The target is a cyclophilin TM1367-like domain-containing protein.

Target sequence: MGKSIRIVSKGVVVEGRLNDSKTASEIEKLIPLVGRARTWGDEIYFPIPLDREIENGKETVEKGDIGYWPPGRALCLFFGPTPISAPGEIRPAGPVSVVGEMSGDLSALKNVKDGDEVKVEFAD

Starting nanobody, numbered sequentially along the chain: QVQLVEYGGGSVQAGGYLRLSCVASGSTDSIIMTGWYRQAPGKERELVASIYSSGSINYADSVKGRFTISRDNAKNTVYLQMNSLKPEDTAVYYCAALTFFPRLTFYWGQGTQVTVSS

Predicted complex (target, then binder):
């Protein structure tokens, strides 16, 4: 059973849940995470202090997925198409380990800009 | 900074073949995807084929089975073998590279014309 988390950036708060993957378990140990947002279409990503190889890599993801992208050592928040997505898909820059999912009104993440502080913390 | 140069465009009869190459230079270590895009007059630029650093390959449906993308990492070169060419394949073909450092960024070549006559 994965831990409940929230993602906070300025006035934006989004709830999520880590899954039970090994990568997600390692990320859980690093919470709270703090980074500076980088945007890429409807994706926010930022580096985290984790160096781990791909786990069950996904070349496309679903809206709301939280991924780990090994080349950037980055936590990735997917809330819509990326610049390389075909119609109807969400395609990361390369395979990601899906480590959780976000819920609620993900459109609020469109308000997060490059350089904004992003925090990932346990909910409750 | 990545620079991309396309080679191999030209004119060919329908049913013919061409091979395009894209040579990358500069900060090539951060390239995670190289692809071929095309733009016909009055149309939007569309993906034709892409190859990721992982080895994963994607094709547009319109070229699947006729075009093959491949990579020579030692030469920093990506190829597009174009077989069974149709007049509908007439376009300017652009090489593009996606780099990850310091941030995800697209770089584009100048383009090479491919003309397929019936």
């Amino acid at each position: 059973m994965g831990k409940s988390i929230r993602i906070v950036s300025k006035g934006v708060v989004v709830e999520g849940r880590l899954n039970d993957s090994k990568t997600a378990s390692e990320i859980e140990k690093l919470i709270p995470l703090v980074g500076r947002a980088r945007t890429w279409g409807d994706e926010i990503y930022f580096p985290i202090p984790l160096d781990r190889e791909i786990e069950n890599g996904k070349e496309t993801v679903e809206k709301g997925d939280i991924g780990y992208w090994p080349p950037g050592r980055a936590l990735c928040l997917f809330f819509g198409p990326t610049p390389i997505s075909a119609p109807g898909e969400i395609r990361p820059a390369g395979p990601v380990s899906v480590v959780g999912e976000m819920s609620g009104d993900l459109s609020a993440l469109k308000n997060v800009k490059d350089g904004d502080e992003v925090k990932v913390e346990f909910a409750d | 900074q990545v620079q991309l140069v396309e080679y191999g465009g030209g004119s060919v009869q329908a049913g013919g073949y061409l091979r395009l190459s894209c040579v990358a230079s500069g900060s090539t270590d951060s390239i995670i995807m190289t692809g071929w895009y095309r733009q016909a007059p009055g149309k939007e630029r569309e993906l034709v084929a892409s190859i990721y650093s992982s080895g994963s390959i994607n094709y547009a449906d319109s070229v699947k089975g006729r075009f093959t993308i491949s990579r020579d990492n030692a030469k920093n070169t990506v190829y597009l073998q174009m077989n069974s060419l149709k007049p509908e394949d007439t376009a300017v073909y652009y090489c593009a590279a996606l780099t990850f450092f310091p941030r995800l960024t697209f770089y584009w070549g100048q383009g090479t014309q491919v003309t397929v006559s019936s």

All structures and binding effects here are computed estimates that no experiment has tested.

Q: What's L104Q, in the nanobody's CDR3, likely to do to binding?

A: Likely diminish it. Glutamine puts a polar amide in place of a greasy side chain, but neither version docks convincingly, so no contact explains the drop. The starting design remains the baseline.

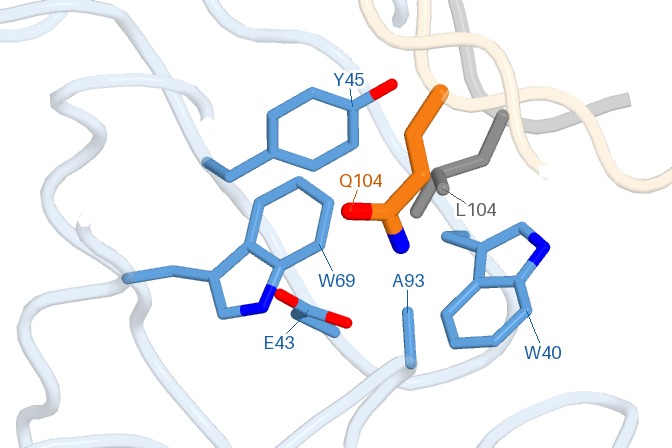
L104Q near target W40, Y45 and W69, with the old side chain gray, the new one orange and target residues blue. Only one of the repeated predictions is pictured each time, with dashes for its possible hydrogen bonds; the text counts only contacts that most of the models share.

Q: Does N58F/F100I leave binding increased, decreased or unchanged?

A: Decreased, by prediction. CDR2 gains an aromatic ring and CDR3 loses one. With the docking still uncertain, the cause is unclear, and both mutations are dropped.

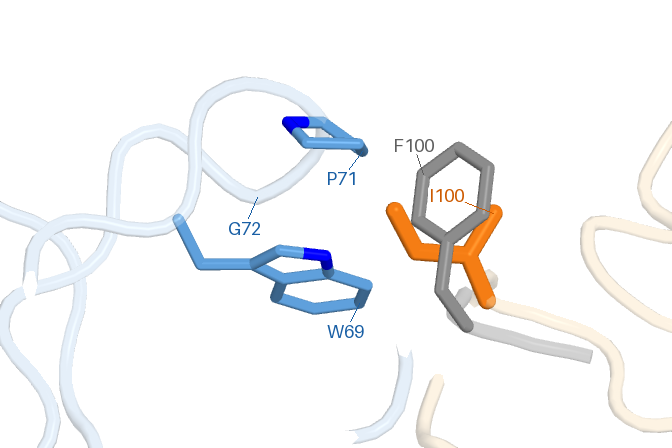
F100I near target W69, P71 and G72.

Q: Does binding rise after Y52R/R103Y?

A: No, it is predicted to stay about flat. CDR2 and CDR3 trade a tyrosine and an arginine, preserving net charge, and no reliable binding mode emerges. The baseline stands.

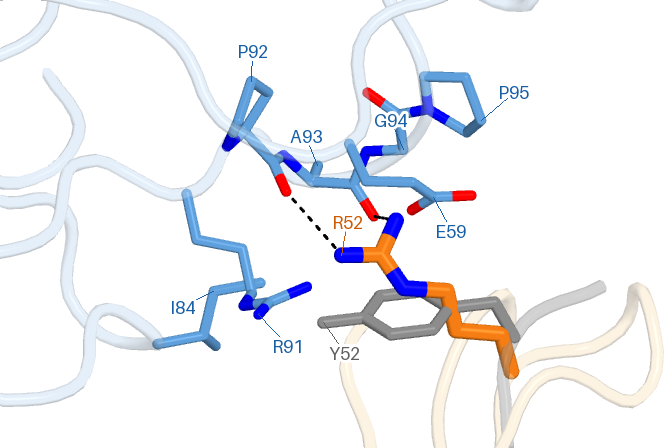
Y52R near target E59, R91, P92 and A93.

Q: True or false: S56K/P102D would boost affinity.

A: True, predicted affinity goes up sharply, and the nanobody now docks convincingly. In CDR2, K56 reaches target E59 and forms a salt bridge, which serine cannot do. In CDR3, D102 makes a backbone hydrogen bond to target R38, and removing proline may free the loop to fit. Either mutation could be responsible, and the pair enters the baseline.

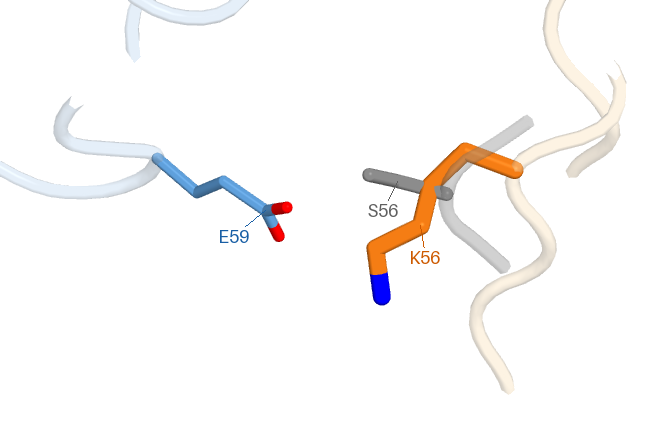
S56K beside target E59.

Q: What's F106H likely to do to binding?

A: Likely diminish it greatly. F106 in CDR3 rests against target P83 and I84, a nonpolar patch that probably suits the more polar histidine poorly. The docking becomes unreliable, so F106 stays.

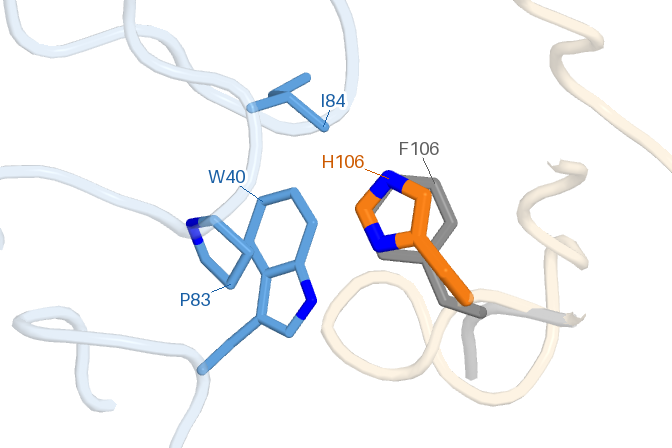
F106H laid onto the baseline's pose, with target W40, P83 and I84.

Q: Is binding increased, decreased or unchanged by I32E/F106L?

A: Greatly decreased in the prediction, with no dependable docking. I32 in CDR1 had lain against target W69, where a charge may be unwelcome. Leucine keeps position 106 greasy but reshapes the side chain facing target P83 and I84. The blame cannot be divided, and neither is kept.

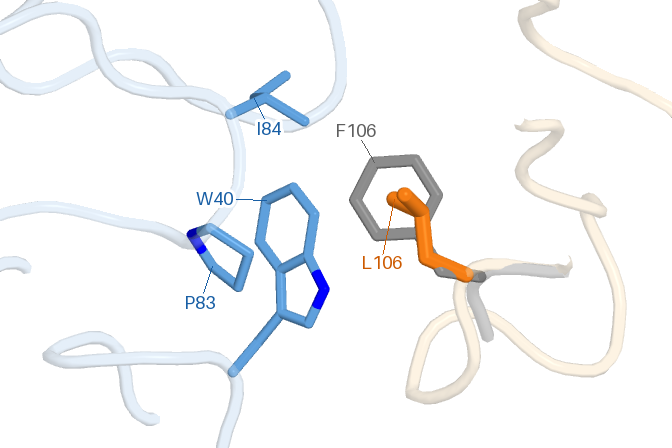
F106L laid onto the baseline's pose, with target W40, P83 and I84.

Q: Does binding rise after F106M?

A: Yes, predicted binding rises. Methionine keeps the contact with target I84, although the contact with P83 and the bond from binder D102 to target R38 disappear. Those losses cannot explain a gain, but a flexible, nonpolar chain may fit here more comfortably than a ring. M106 joins the baseline.

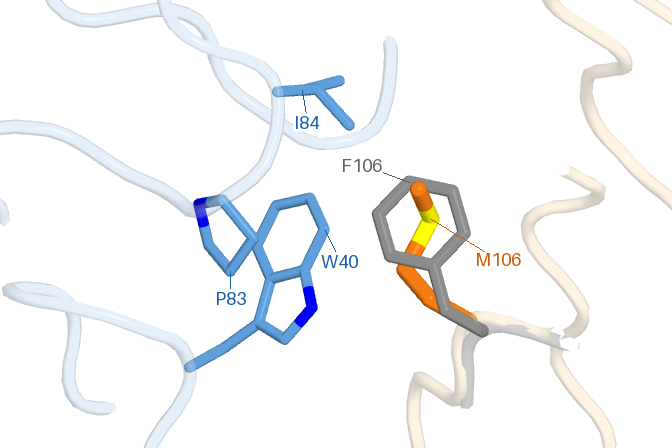
F106M beside target W40, P83 and I84.

Q: True or false: Y52E/R103K would boost affinity.

A: False; predicted affinity goes down. Y52 had rested on target A93 and hydrogen-bonded to its backbone, whereas E52 brings a negative charge near target E59. R103 had lain along target R38, despite their shared charge, and formed a salt bridge with D114. The shorter lysine loses that bridge and only grazes target R38 and Y45. Both changes plausibly hurt, even though binder D102 regains its bond, and both are discarded.

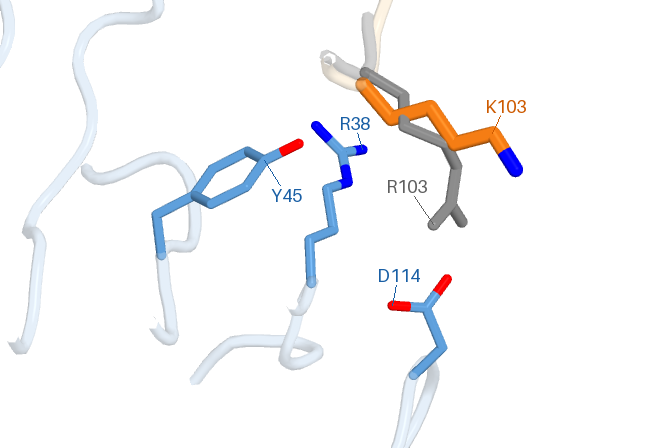
R103K with target R38, Y45 and D114.

Q: What's T28I/T105I likely to do to binding?

A: Likely little or nothing. These CDR1 and CDR3 positions make no lasting contact as threonine or isoleucine, so the added hydrophobic surface presumably goes unused. Binder D102's bond reappears, but the baseline stays.

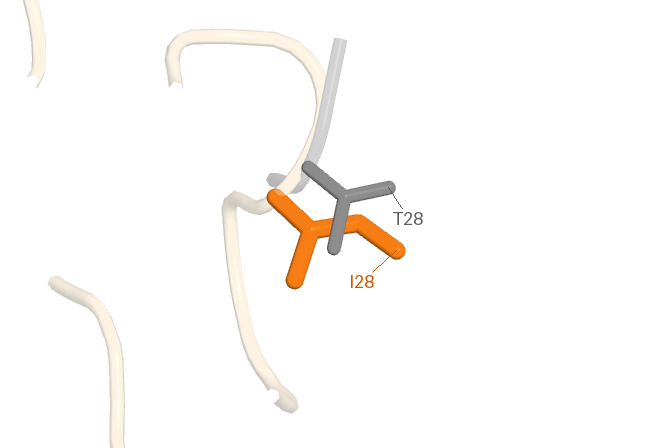
T28I, with no target residue close enough to draw.

Q: Does M33L leave binding increased, decreased or unchanged?

A: About unchanged, as modeled. M33 in CDR1 sits against target I84, which the shorter leucine only brushes. Binder D102's bond again returns without a clear benefit, and the mutation is not adopted.

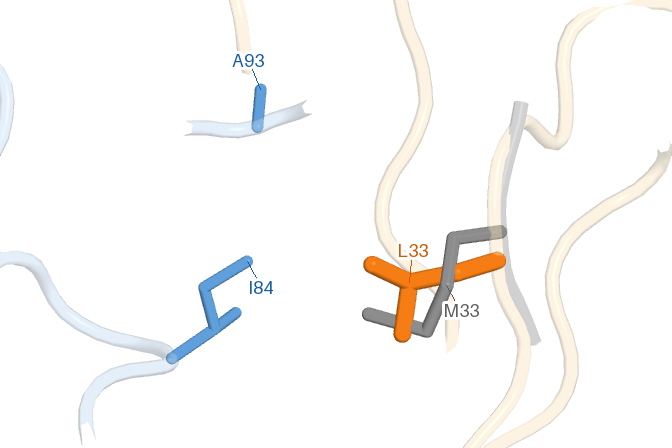
M33L near target I84 and A93.

Q: Does binding rise after L98F/F100L?

A: No, it is predicted to fall steeply, and the docking becomes uncertain. In CDR3, L98 had nestled against target W40 and A93, while F100 covered target W69 and G72. A ring may crowd the first site, and leucine may underfill the second. The baseline keeps both originals.

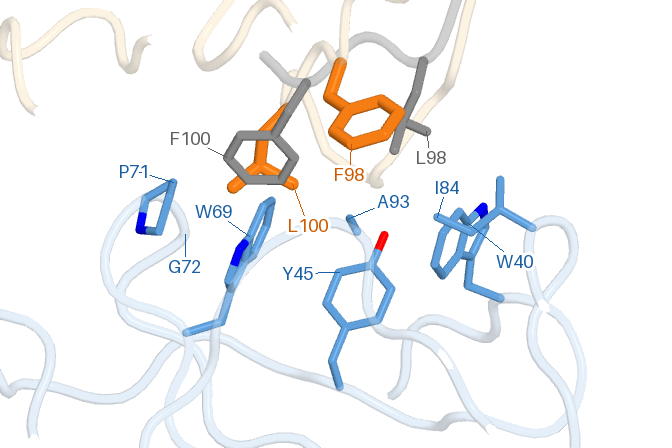
L98F/F100L among target W40, W69, G72 and A93.

Q: True or false: Y52R/N58V would boost affinity.

A: True, predicted affinity goes up. Where tyrosine bonded to the backbone of target A93, R52 bonds to that of both P92 and A93. It also forms a salt bridge with target E59, apparently tolerating the positive R91 nearby. V58 settles against target R91, which asparagine had only skimmed.

Elsewhere, framework Y37 hydrogen-bonds to the backbone of target P83, framework L47 meets target A86, and binder L98 reaches target I84. Binder K56 loses its salt bridge and I32 leaves target W69. Y52R brought no gain alongside R103Y in the undocked starting design, so context seems to matter. Both mutations enter the baseline.

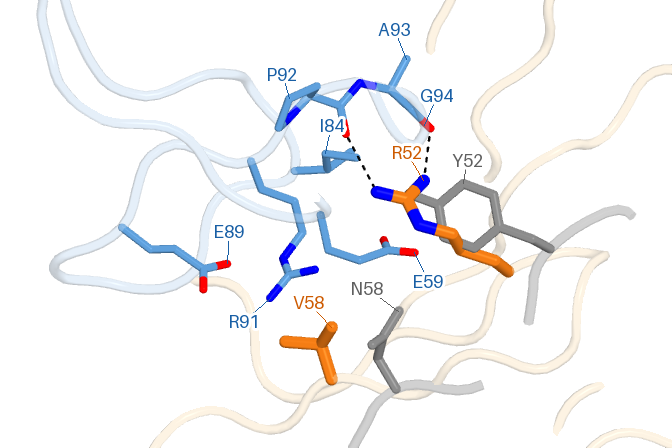
Y52R/N58V with target E59, R91, P92 and A93.

Q: What's R52W/K56T likely to do to binding?

A: Likely diminish it greatly. Tryptophan leans on target I84 and A93 but gives up arginine's salt bridge and backbone bonds, while T56 loses touch with target E59. Binder I32 regains its contact, but Y37, L47 and L98 lose their new ones. The baseline holds.

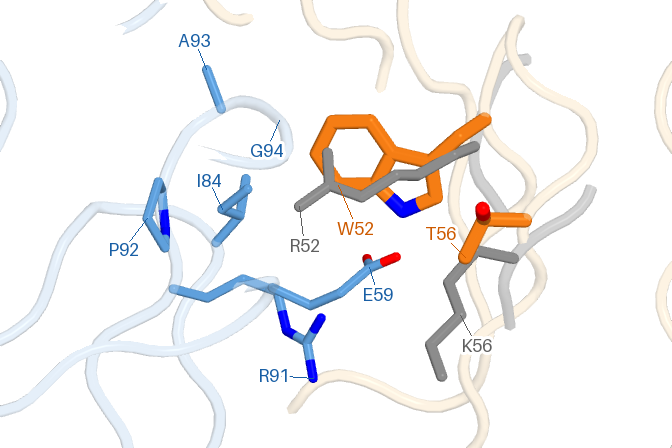
R52W/K56T near target E59, I84 and A93.

Q: Is binding increased, decreased or unchanged by R52W/K56R?

A: Again greatly decreased in the prediction. R56 forms a salt bridge with target E59, albeit near the positive R91, yet W52 still replaces polar bonds with nonpolar contact. Binder M33, Y37 and L47 also lose contacts. Since the loss persists with a positive residue at 56, R52W is the likelier cause. Neither mutation is kept.

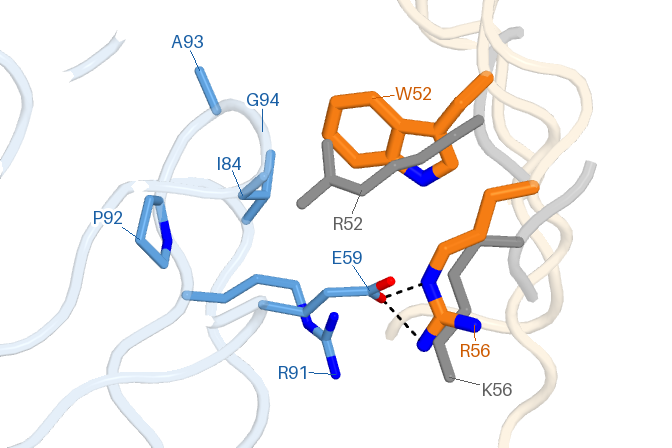
R52W/K56R near target E59, I84, R91 and A93.

Q: Does binding rise after F100M/L104Q?

A: No, predicted binding falls sharply, and no trustworthy docking remains. L104 had filled a hydrophobic pocket lined by target W40, Y45, W69 and A93, with a backbone hydrogen bond to Y45. Burying an amide there is probably costly, consistent with the first step. Removing F100's ring from target W69 and G72 may add to the loss. The baseline is retained.

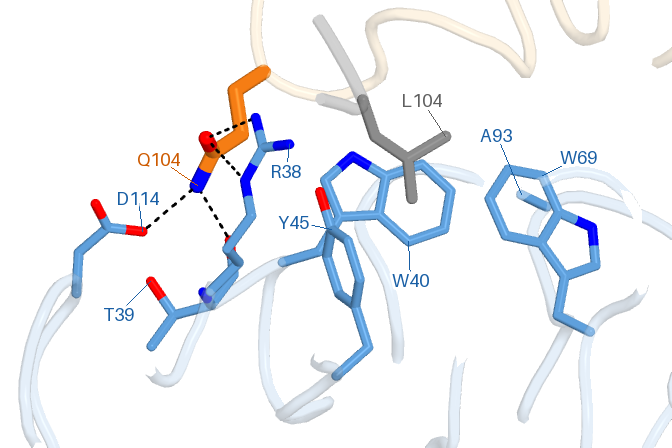
L104Q among target W40, Y45, W69 and A93.

Q: True or false: M33L/F101V would boost affinity.

A: True, predicted affinity goes up, though the contacts do not show why. L33 rests on target I84 as methionine did, CDR3 position 101 stays clear of the target, and binder R52 loses its salt bridge. M33L alone was neutral on an earlier baseline, so F101V or the changed surroundings may matter. Both are carried forward.

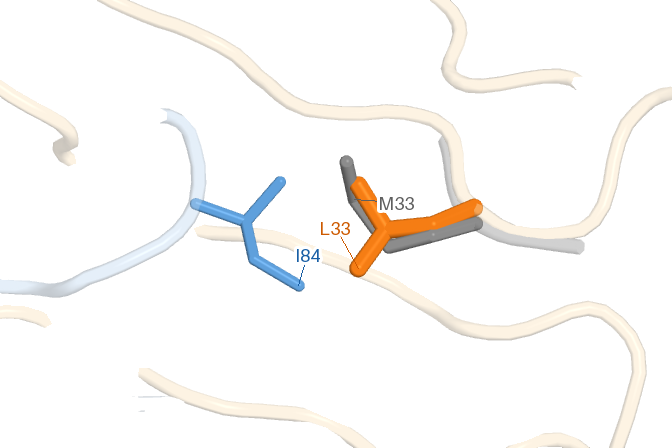
M33L beside target I84.

Q: What's L33I/L104I likely to do to binding?

A: Likely diminish it greatly. I104 keeps leucine's pocket contacts and backbone bond, but I33 only grazes target I84 and A93. Binder R52 recovers its salt bridge, while framework Y37, E46 and L47 lose contacts with target P83, P87 and S85, respectively. Branching closer to the backbone at either position may shift the fit. Both mutations are dropped.

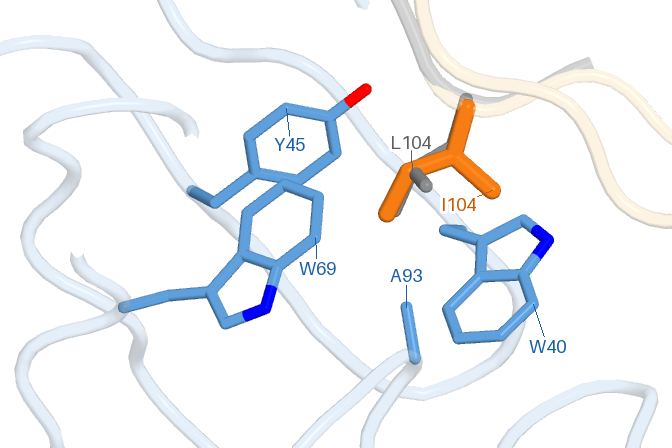
L104I among target W40, Y45, W69 and A93.

The best design carries M33L/Y52R/S56K/N58V/F101V/P102D/F106M. It docks convincingly and is predicted to bind far better than the starting nanobody.

Final sequence: QVQLVEYGGGSVQAGGYLRLSCVASGSTDSIILTGWYRQAPGKERELVASIRSSGKIVYADSVKGRFTISRDNAKNTVYLQMNSLKPEDTAVYYCAALTFVDRLTMYWGQGTQVTVSS

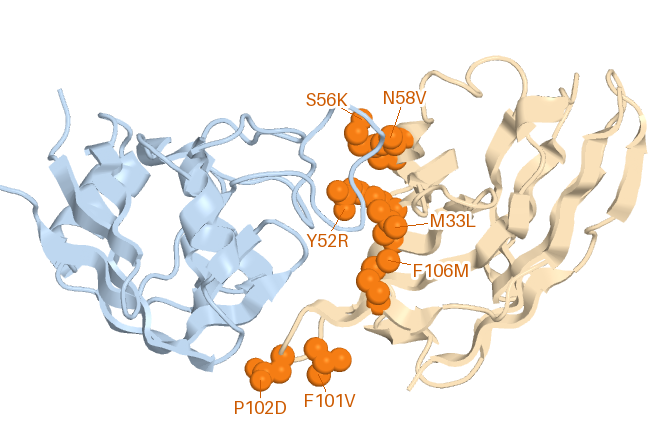
The final complex, with the target pale blue, the binder pale orange and side chains that differ from the start as orange spheres.

For this target, the predictions favor a hydrophobic CDR3 with well-matched shapes: L104 among target W40, Y45, W69 and A93, L98 against W40, I84 and A93, and aromatic F100 over W69, P71 and G72. Flexible M106 and leucine at 33 cover target I84, while framework Y37, E46 and L47 hold the target loop from P83 to P87.

Around that core, they favor R52 for bonding to the backbone of target P92 and A93, K56 beside target E59, and V58 against target R91. Binder D102 makes a backbone bond to target R38, and R103 pairs with target D114.

They argue against polar replacements at 104 or 106. With less certainty, because the mutations came in pairs, they also disfavor tryptophan or glutamate at 52, a charge at 32, a bulkier residue at 98, losing the ring at 100, shortening R103, and isoleucine at both 33 and 104.